# Mutating a nanobody against a DUF982 domain-containing protein

The target was a DUF982 domain-containing protein from the Rhizobium/Agrobacterium group.

Target sequence: MADIIEVDFKLVWRYPVFIRTAESDEQCIGGPDAALDALNHGWSTVRGGGYFEAKRRCVDALRRRGSAELARQRFIQAAMAAGVLA

Starting nanobody, numbered sequentially along the chain: EVQLVESGGGLVQPGGSLRLSCAASGFTFSDSSMSWVRQAPGKGLEWVAVIYAGIDFSDYVDSVKGRFTISRDNAKKSLYLQMNSLRAEDTAVYYCARFLGYNANSGKALYVRGQGTLVTVSS

A model of the two together, with the target as the first chain:
């Protein structure tokens, strides 16, 4: 039986972003890794504007080549355009 | 039902190598970011390495950089950790872990873990 655990991890946003997709109610997206995961599956039937920019910025932040806060802003924009921002 | 089964642990001397494996089932493996997390005797959980879904990027805790390599095989639904130049401080139970997101209250990363595999590095 698999257990759920909590672990400290380096790269989190100061303020999370909440989304609601067709497959789940409200989700707490706390960093660029969770954001990238959300963009890559279960996102939306229509990706909307800013989808690829949000992915790019999340990858850049994870590789420590870009701002985590810029990735957050672009993720919010993609979520609004896709109609999933809660 | 999500299942993660780790294997490959054992007793090794300092400087030795081990390769850990994790067989995954019950979820879309290729879409999941995966990590190795370890727990040394009497200590808390420590994130060791991550390999992200959908990009060619992996990252490591500083203490294992250059010694450990995380990899995955999506066709076999398997996660791996190659551990070289092992040290006594690497002694721990190693867990294969699927990333679920973050706890909004604590800000900590949430994972589903398997049973773990014990790695003992001892003279």
């Amino acid at each position: 039986m698999a257990d759920i655990i909590e672990v400290d991890f380096k790269l989190v946003w100061r303020y999370p972003v909440f989304i609601r997709t067709a497959e789940s109610d409200e989700q707490c997206i706390g960093g660029p890794d969770a954001a990238l995961d959300a963009l890559n599956h279960g996102w939306s039937t229509v990706r909307g504007g800013g989808y690829f920019e949000a992915k790019r910025r999340c990858v850049d932040a994870l590789r420590r080549r870009g701002s985590a806060e810029l990735a957050r802003q672009r993720f919010i924009q993609a979520a609004m355009a896709a109609g999933v921002l809660a | 039902e999500v299942q993660l089964v780790e294997s490959g642990g054992g007793l090794v001397q300092p400087g030795g190598s081990l390769r850990l494996s994790c067989a995954a089932s019950g979820f879309t493996f290729s879409d999941s970011s995966m990590s190795w997390v370890r727990q040394a005797p009497g200590k808390g959980l420590e994130w060791v390495a991550v390999i992200y879904a959908g990009i060619d990027f992996s990252d490591y805790v500083d203490s294992v950089k250059g010694r450990f390599t995380i990899s995955r095989d999506n066709a076999k639904k398997s996660l791996y950790l190659q551990m070289n130049s092992l040290r006594a401080e690497d002694t721990a139970v190693y867990y294969c872990a699927r990333f679920l997101g973050y706890n909004a209250n604590s800000g900590k990363a949430l994972y589903v873990r398997g049973q773990g595999t014990l790695v003992t590095v001892s003279s």

Every structure and every effect on binding described here was computed rather than measured.

## p.Phe99Lys and p.Ala109Lys

Together, p.Phe99Lys and p.Ala109Lys were expected to leave binding about as it was. In the binder's CDR3, Phe99 had rested against target Asp33 and Ala34. Lys99 instead formed salt bridges with target Asp33 and Asp37, and Lys109 also paired with Asp33. Losses elsewhere, including binder Trp47's contact with target Phe9, may have offset the favorable charges. The starting design remained the parent sequence.

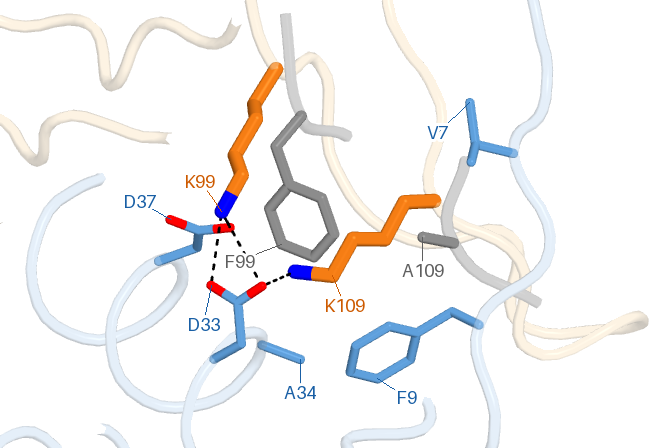
Mutations p.Ala109Lys and p.Phe99Lys, with old side chains in gray and new ones in orange, beside target Phe9, Asp33 and Asp37 in blue. The close-ups each come from a single predicted structure, whose polar contacts are dashed; the text counts only contacts that most of the models share.

## p.Phe57Asn, p.Lys108Ile and p.Val112Tyr

Predicted affinity after p.Phe57Asn, p.Lys108Ile and p.Val112Tyr stood below that of the parent sequence. Binder Phe57, in CDR2, had packed against target Leu62 and Arg63. In CDR3, Lys108 had lain along target Glu6 and Val7, and Val112 against target Ala2. The variant could not be placed reliably, so its contacts were unknown, and it was dropped.

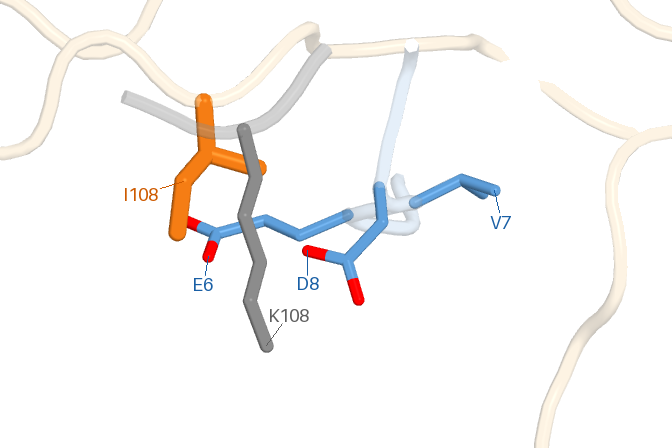
Mutation p.Lys108Ile, overlaid on the parent's pose, near target Glu6, Val7 and Asp8.

## p.Asp31Ser, p.Tyr52Pro and p.Phe99Gln

What p.Asp31Ser, p.Tyr52Pro and p.Phe99Gln did was reduce predicted binding. Binder Asp31 had touched target His41, while the binder's Tyr52 and Phe99 rings had met target Asp33. No dependable complex emerged. Removing the rings may have cost packing, and proline may have distorted CDR2. The parent sequence was kept.

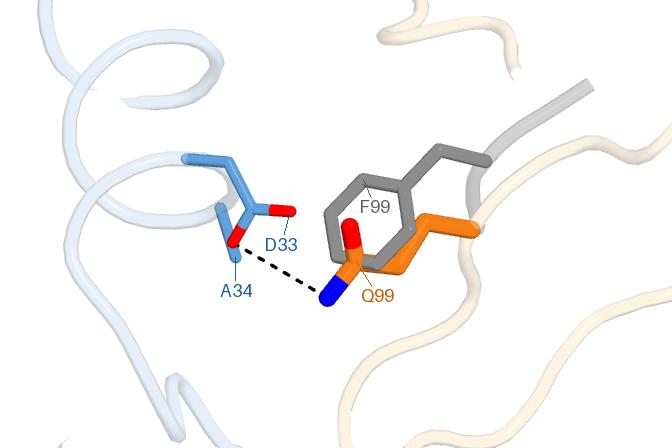
Mutation p.Phe99Gln with target Asp33 and Ala34.

## p.Ser33Asn, p.Ala109Phe and p.Leu110Ile

By prediction, p.Ser33Asn, p.Ala109Phe and p.Leu110Ile left the nanobody binding more tightly. Binder Phe109 kept alanine's backbone hydrogen bond to target Val7 and added packing against target Phe9, Val12 and Asp33. Binder Asn33, in CDR1, only grazed the target, as did Ile110, where leucine had packed against target Glu6. The ring made the most visible change, but credit could not be assigned to any one mutation. This variant became the parent sequence.

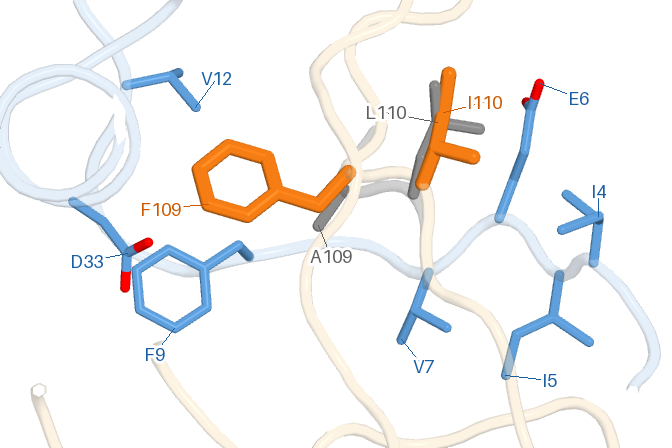
Mutations p.Ala109Phe and p.Leu110Ile among target Glu6, Val7, Phe9, Val12 and Asp33.

## p.Asn33Tyr, p.Ser106Asn and p.Tyr111Leu

The combination of p.Asn33Tyr, p.Ser106Asn and p.Tyr111Leu was expected to weaken binding greatly. In CDR3, Ser106 had hydrogen-bonded to target Glu6, and Tyr111 had paired its backbone with target Ile5 while covering Ile5 and Val7. Leucine might cover that hydrophobic strand less fully, although the variant's placement was too uncertain to tell. It was discarded.

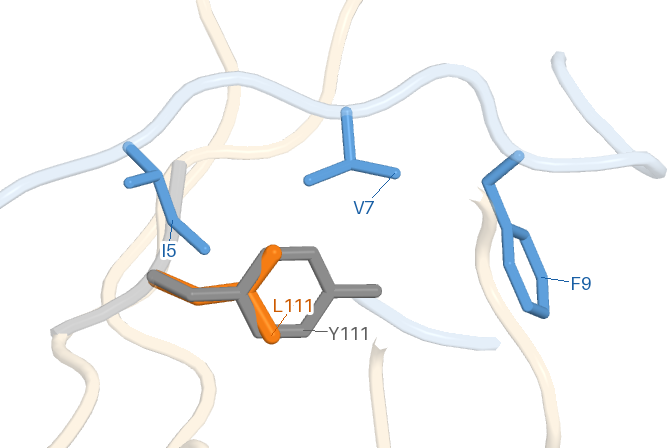
Mutation p.Tyr111Leu, overlaid on the parent's pose, beside target Ile5, Val7 and Phe9.

## p.Ser58Ala and p.Phe109Ala

Computed affinity after p.Ser58Ala and p.Phe109Ala stood far above that of the parent sequence. Restoring binder Ala109 preserved the backbone bond to target Val7 but gave up the ring's packing. Position 58, in CDR2, made no lasting target contact as either serine or alanine. Nearby, binder Ile55 gained contact with target Leu62, and binder Phe57 with target Arg64, while framework Val37 reached target Ile5.

The nanobody may have settled more favorably as a whole, though the contacts at the mutated sites did not explain the gain. Phe109 had evidently been dispensable. The new parent sequence carried Asn33, Ala58 and Ile110.

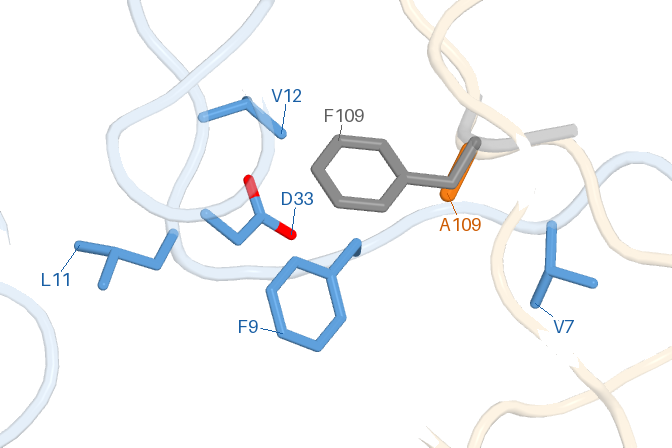
Mutation p.Phe109Ala with target Val7, Phe9, Val12 and Asp33.

## p.Asp59Thr, p.Tyr102His and p.Lys108Leu

In essence, p.Asp59Thr, p.Tyr102His and p.Lys108Leu sharply reduced modelled binding. Neutral Thr59, in CDR2, lost the aspartate's salt bridges to target Lys10 and Arg64. In CDR3, His102 still hydrogen-bonded to target Asp33 but no longer packed against target Val12 or Ala34. Binder Leu108 added contact with target Asp8, apparently too little to compensate. None of the mutations was retained.

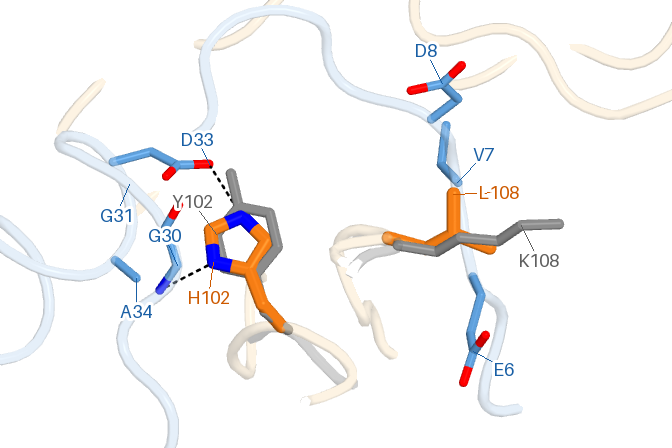
Mutations p.Tyr102His and p.Lys108Leu near target Glu6, Asp8, Gly30 and Asp33.

## p.Phe57Glu and p.Tyr111Gln

According to the prediction, p.Phe57Glu and p.Tyr111Gln left the nanobody binding much less tightly. Binder Phe57 had spanned target Leu62, Arg63 and Arg64, and binder Tyr111 had covered target Ile5 and Val7. Glutamate might seem suited to the arginines, but no reliable arrangement was found, and polar side chains were plausibly poor substitutes for the broad rings. The parent sequence stayed.

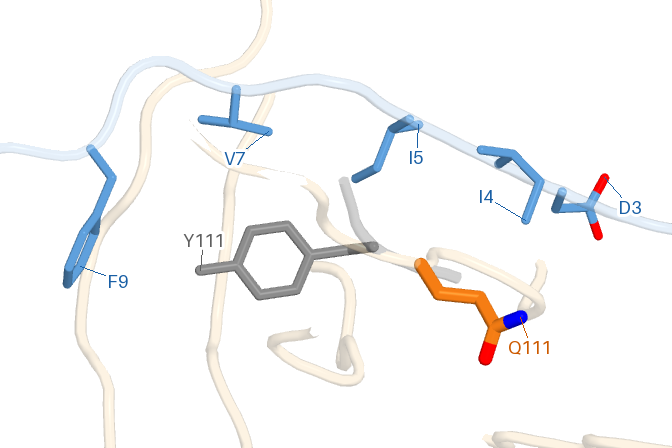
Mutation p.Tyr111Gln, superimposed on the parent's pose, near target Ile5, Val7 and Phe9.

## p.Asp59Trp and p.Tyr102Thr

The pair p.Asp59Trp and p.Tyr102Thr was expected to weaken binding severely. Binder Trp59 lay against target Lys10, Leu62 and Arg64 but offered no opposite charge to the basic residues. Binder Thr102 touched target Cys28 and Gly30, giving up tyrosine's contacts with target Val12, Asp33 and Ala34. The added bulk seemingly could not replace what was lost, and the variant was set aside.

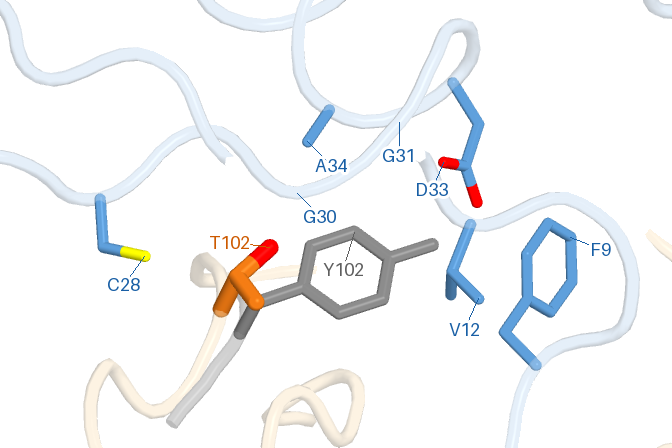
Mutation p.Tyr102Thr among target Val12, Cys28, Gly30 and Asp33.

## p.Phe57Ser and p.Tyr102Phe

Predicted affinity after p.Phe57Ser and p.Tyr102Phe fell far below that of the parent sequence. The binder lost the ring that had covered target Leu62 to Arg64, along with the hydroxyl that presumably bonded to target Asp33. With no trustworthy structure and both changes made at once, the hydroxyl's own worth remained unknown. Neither mutation was kept.

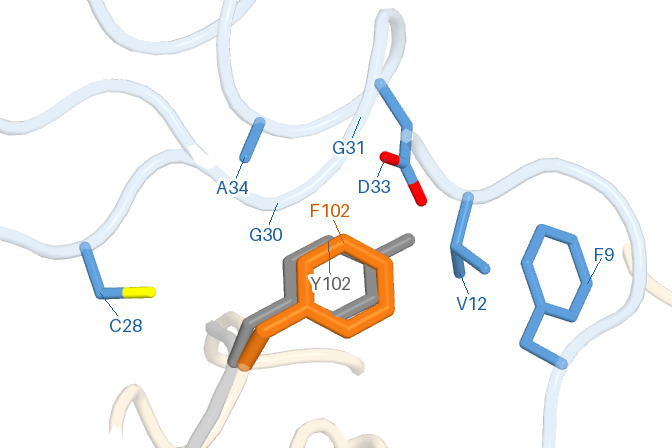
Mutation p.Tyr102Phe, overlaid on the parent's pose, with target Val12, Gly30, Asp33 and Ala34.

## p.Phe57Tyr and p.Ala58Thr

What p.Phe57Tyr and p.Ala58Thr did was greatly reduce computed binding. Both were modest CDR2 changes, yet the nanobody could no longer be positioned with confidence. The added hydroxyl may have fitted poorly against target Leu62 to Arg64, or branched threonine may have reshaped the loop from a site with no steady target contact. The parent sequence was unchanged.

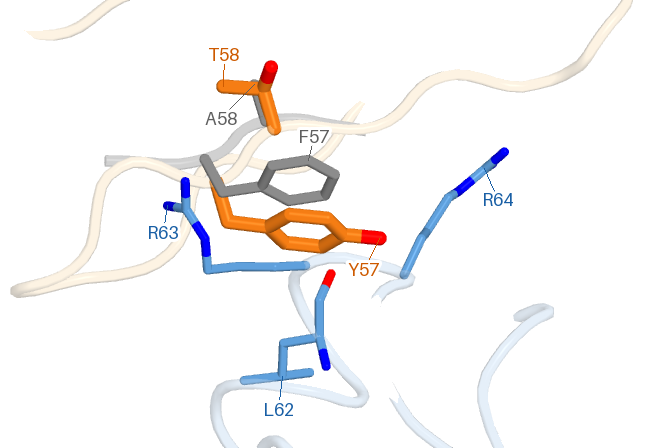
Mutations p.Phe57Tyr and p.Ala58Thr, superimposed on the parent's pose, beside target Leu62, Arg63 and Arg64.

## p.Phe99Lys and p.Tyr102Gly

As modelled, p.Phe99Lys and p.Tyr102Gly left the nanobody binding far less tightly. This time binder Lys99 merely brushed target Asp33 and Ala34, without a salt bridge. Binder Gly102, lacking a side chain, surrendered tyrosine's packing and hydrogen bond. CDR3 had probably lost much of its hold on this target helix, and the variant was dropped.

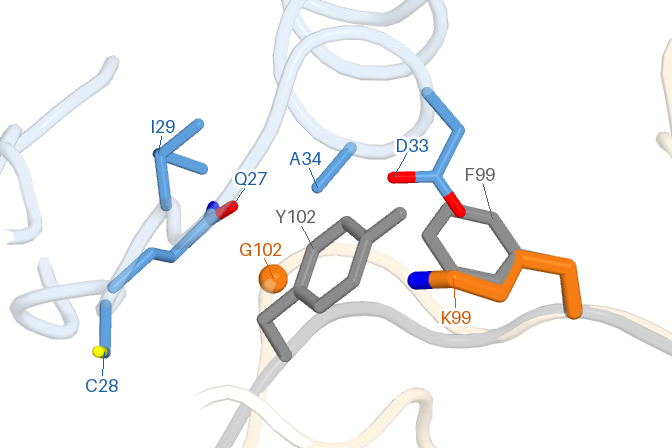
Mutations p.Tyr102Gly and p.Phe99Lys, with the parent laid onto the variant's pose, near target Cys28, Asp33 and Ala34.

## p.Phe57Trp and p.Ala109Met

Jointly, p.Phe57Trp and p.Ala109Met were expected to weaken binding greatly. Despite its size, binder Trp57 packed only against target Arg63, releasing Leu62 and Arg64. Binder Met109 reached target Phe9 and Asp33, much as phenylalanine had, while binder Val37 lost target Ile5 and binder Ile55 lost target Leu62. The larger side chains may have shifted the nanobody's seating. Neither was carried forward.

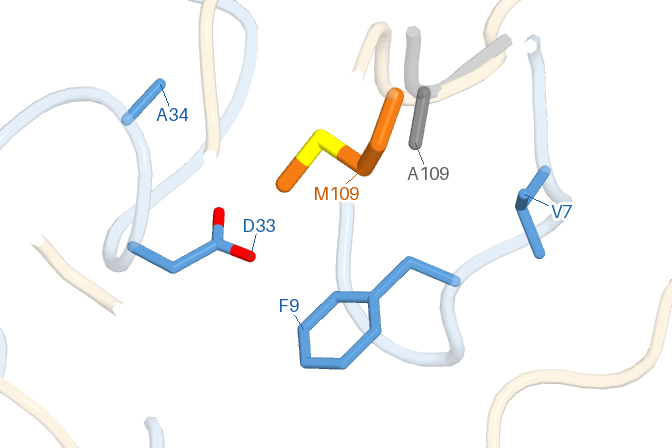
Mutation p.Ala109Met beside target Val7, Phe9 and Asp33.

## p.Asp31Phe, p.Phe57Ser and p.Tyr111Ile

Modelled affinity after p.Asp31Phe, p.Phe57Ser and p.Tyr111Ile stood far below that of the parent sequence, which was retained. The new contacts could not be established. Losing the binder's rings over target Leu62 and over target Ile5 and Val7 was a plausible cause, although extra bulk beside target His41 could have contributed.

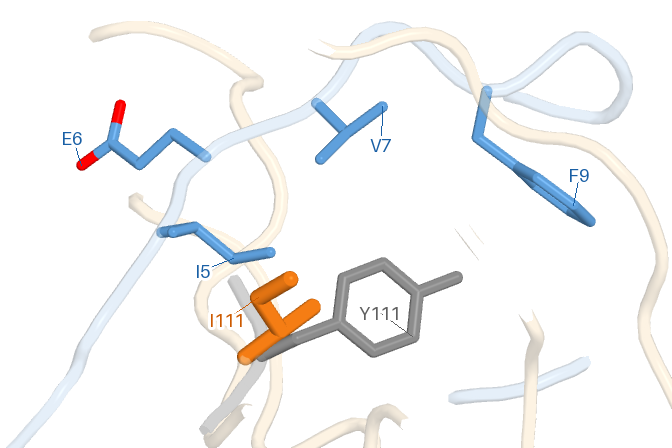
Mutation p.Tyr111Ile, overlaid on the parent's pose, near target Ile5, Glu6 and Val7.

## p.Tyr52Met and p.Phe99Lys

The net effect of p.Tyr52Met and p.Phe99Lys was a large reduction in predicted binding. Binder Met52 kept contact with target Asp33 but lost target Leu62, and binder Ile55 came away from target Val59 and Leu62. A salt bridge from binder Lys99 to target Asp33 apparently could not repay this loss of hydrophobic packing. The variant was discarded.

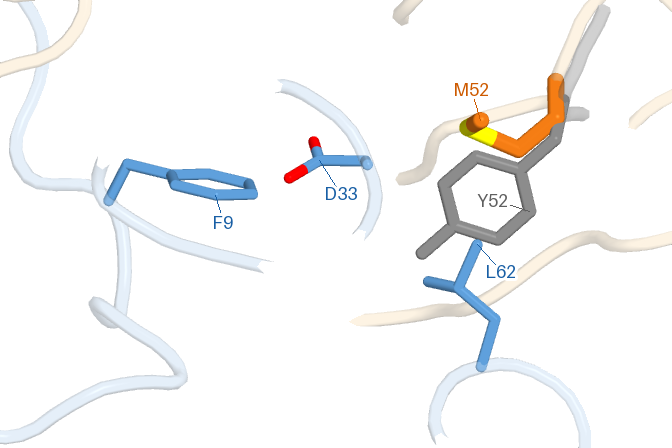
Mutation p.Tyr52Met with target Phe9, Asp33 and Leu62.

## p.Asp56Trp and p.Lys108Ile

By computation, p.Asp56Trp and p.Lys108Ile left the nanobody binding much less tightly. Binder Asp56, in CDR2, had bonded to target Arg63 through its backbone, and binder Lys108 had lain against target Glu6 and Val7. Tryptophan may have disturbed the loop, and isoleucine removed a positive charge near acidic target residues, but no dependable structure distinguished these explanations. The parent sequence was kept.

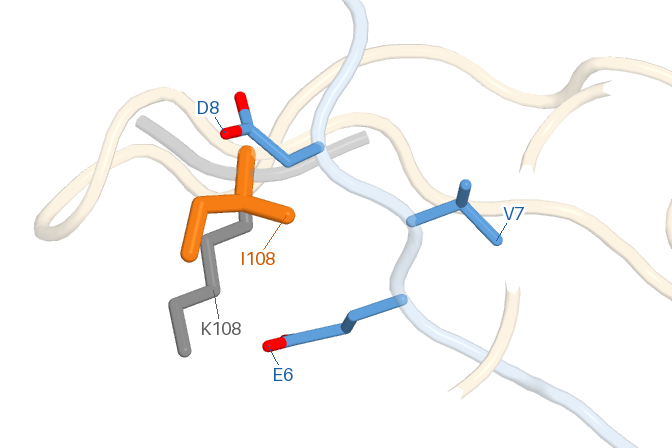
Mutation p.Lys108Ile beside target Glu6, Val7 and Asp8.

## p.Phe57Tyr and p.Tyr111Asp

Introducing p.Phe57Tyr and p.Tyr111Asp was expected to weaken binding severely. The variant's placement was uncertain. In the parent's arrangement, binder Asp111 would have set a charge against hydrophobic target Ile5 and Val7, probably at a cost, and binder Tyr57 would have added a polar group near target Leu62. Neither mutation was adopted.

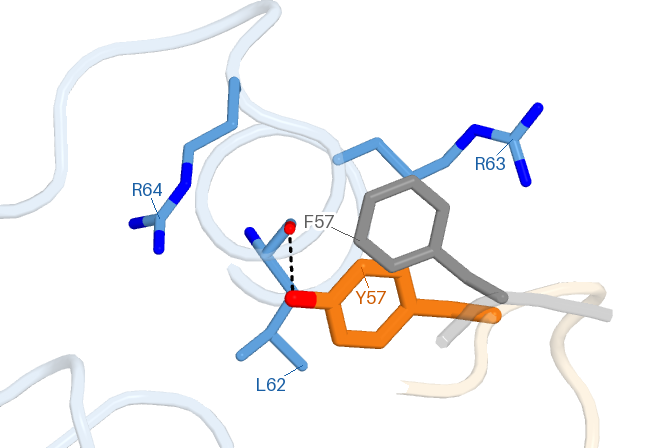
Mutation p.Phe57Tyr with target Leu62, Arg63 and Arg64.

## The design with p.Ser33Asn, p.Ser58Ala and p.Leu110Ile

The best design carried p.Ser33Asn, p.Ser58Ala and p.Leu110Ile. It had a confidently modelled interface and was predicted to bind far more tightly than the starting nanobody.

Final sequence: EVQLVESGGGLVQPGGSLRLSCAASGFTFSDSNMSWVRQAPGKGLEWVAVIYAGIDFADYVDSVKGRFTISRDNAKKSLYLQMNSLRAEDTAVYYCARFLGYNANSGKAIYVRGQGTLVTVSS

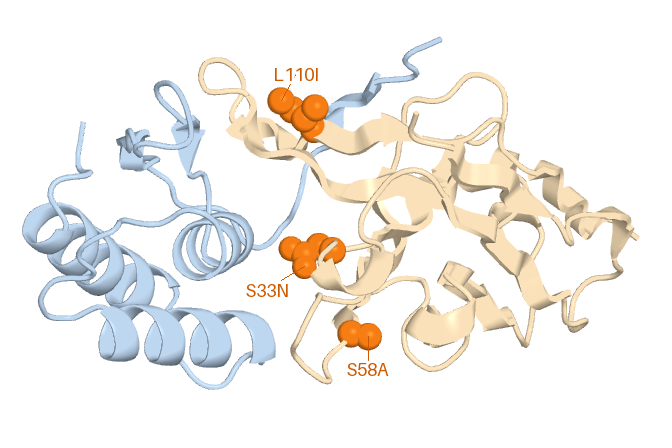
The whole final complex, with the target in pale blue, the binder in pale orange and the side chains that differ from the start as orange spheres.

Of the new residues, only Ile110 packed against the target, at Glu6. Their benefit may therefore have been indirect, through loop shape or seating, and none was tested alone.

The predictions favored a binder whose backbone at Ala109, Tyr111 and Arg113 paired with target Val7, Ile5 and Asp3, with the Tyr111 ring and framework Val37 and Leu45 covering the strand's hydrophobic side chains. Around target Asp33, they favored binder Tyr102, which combined packing with a hydrogen bond, alongside Phe99. Over target Val59 and Leu62 to Arg64, they favored the aromatic and hydrophobic surface of binder Tyr52, Ile55 and Phe57, with acidic binder Asp59 meeting target Lys10 and Arg64. Alanine at binder positions 58 and 109 was the best combination tried, although lysine and phenylalanine at 109 were tolerated in other combinations.

The predictions disfavored every variant that replaced binder Tyr52, Phe57, Asp59, Tyr102, Lys108 or Tyr111, even with a similar residue, though these mutations always came with others. On that evidence, they favored preserving the rings and complementary charges, and avoiding extra bulk or new salt bridges gained at the expense of existing packing.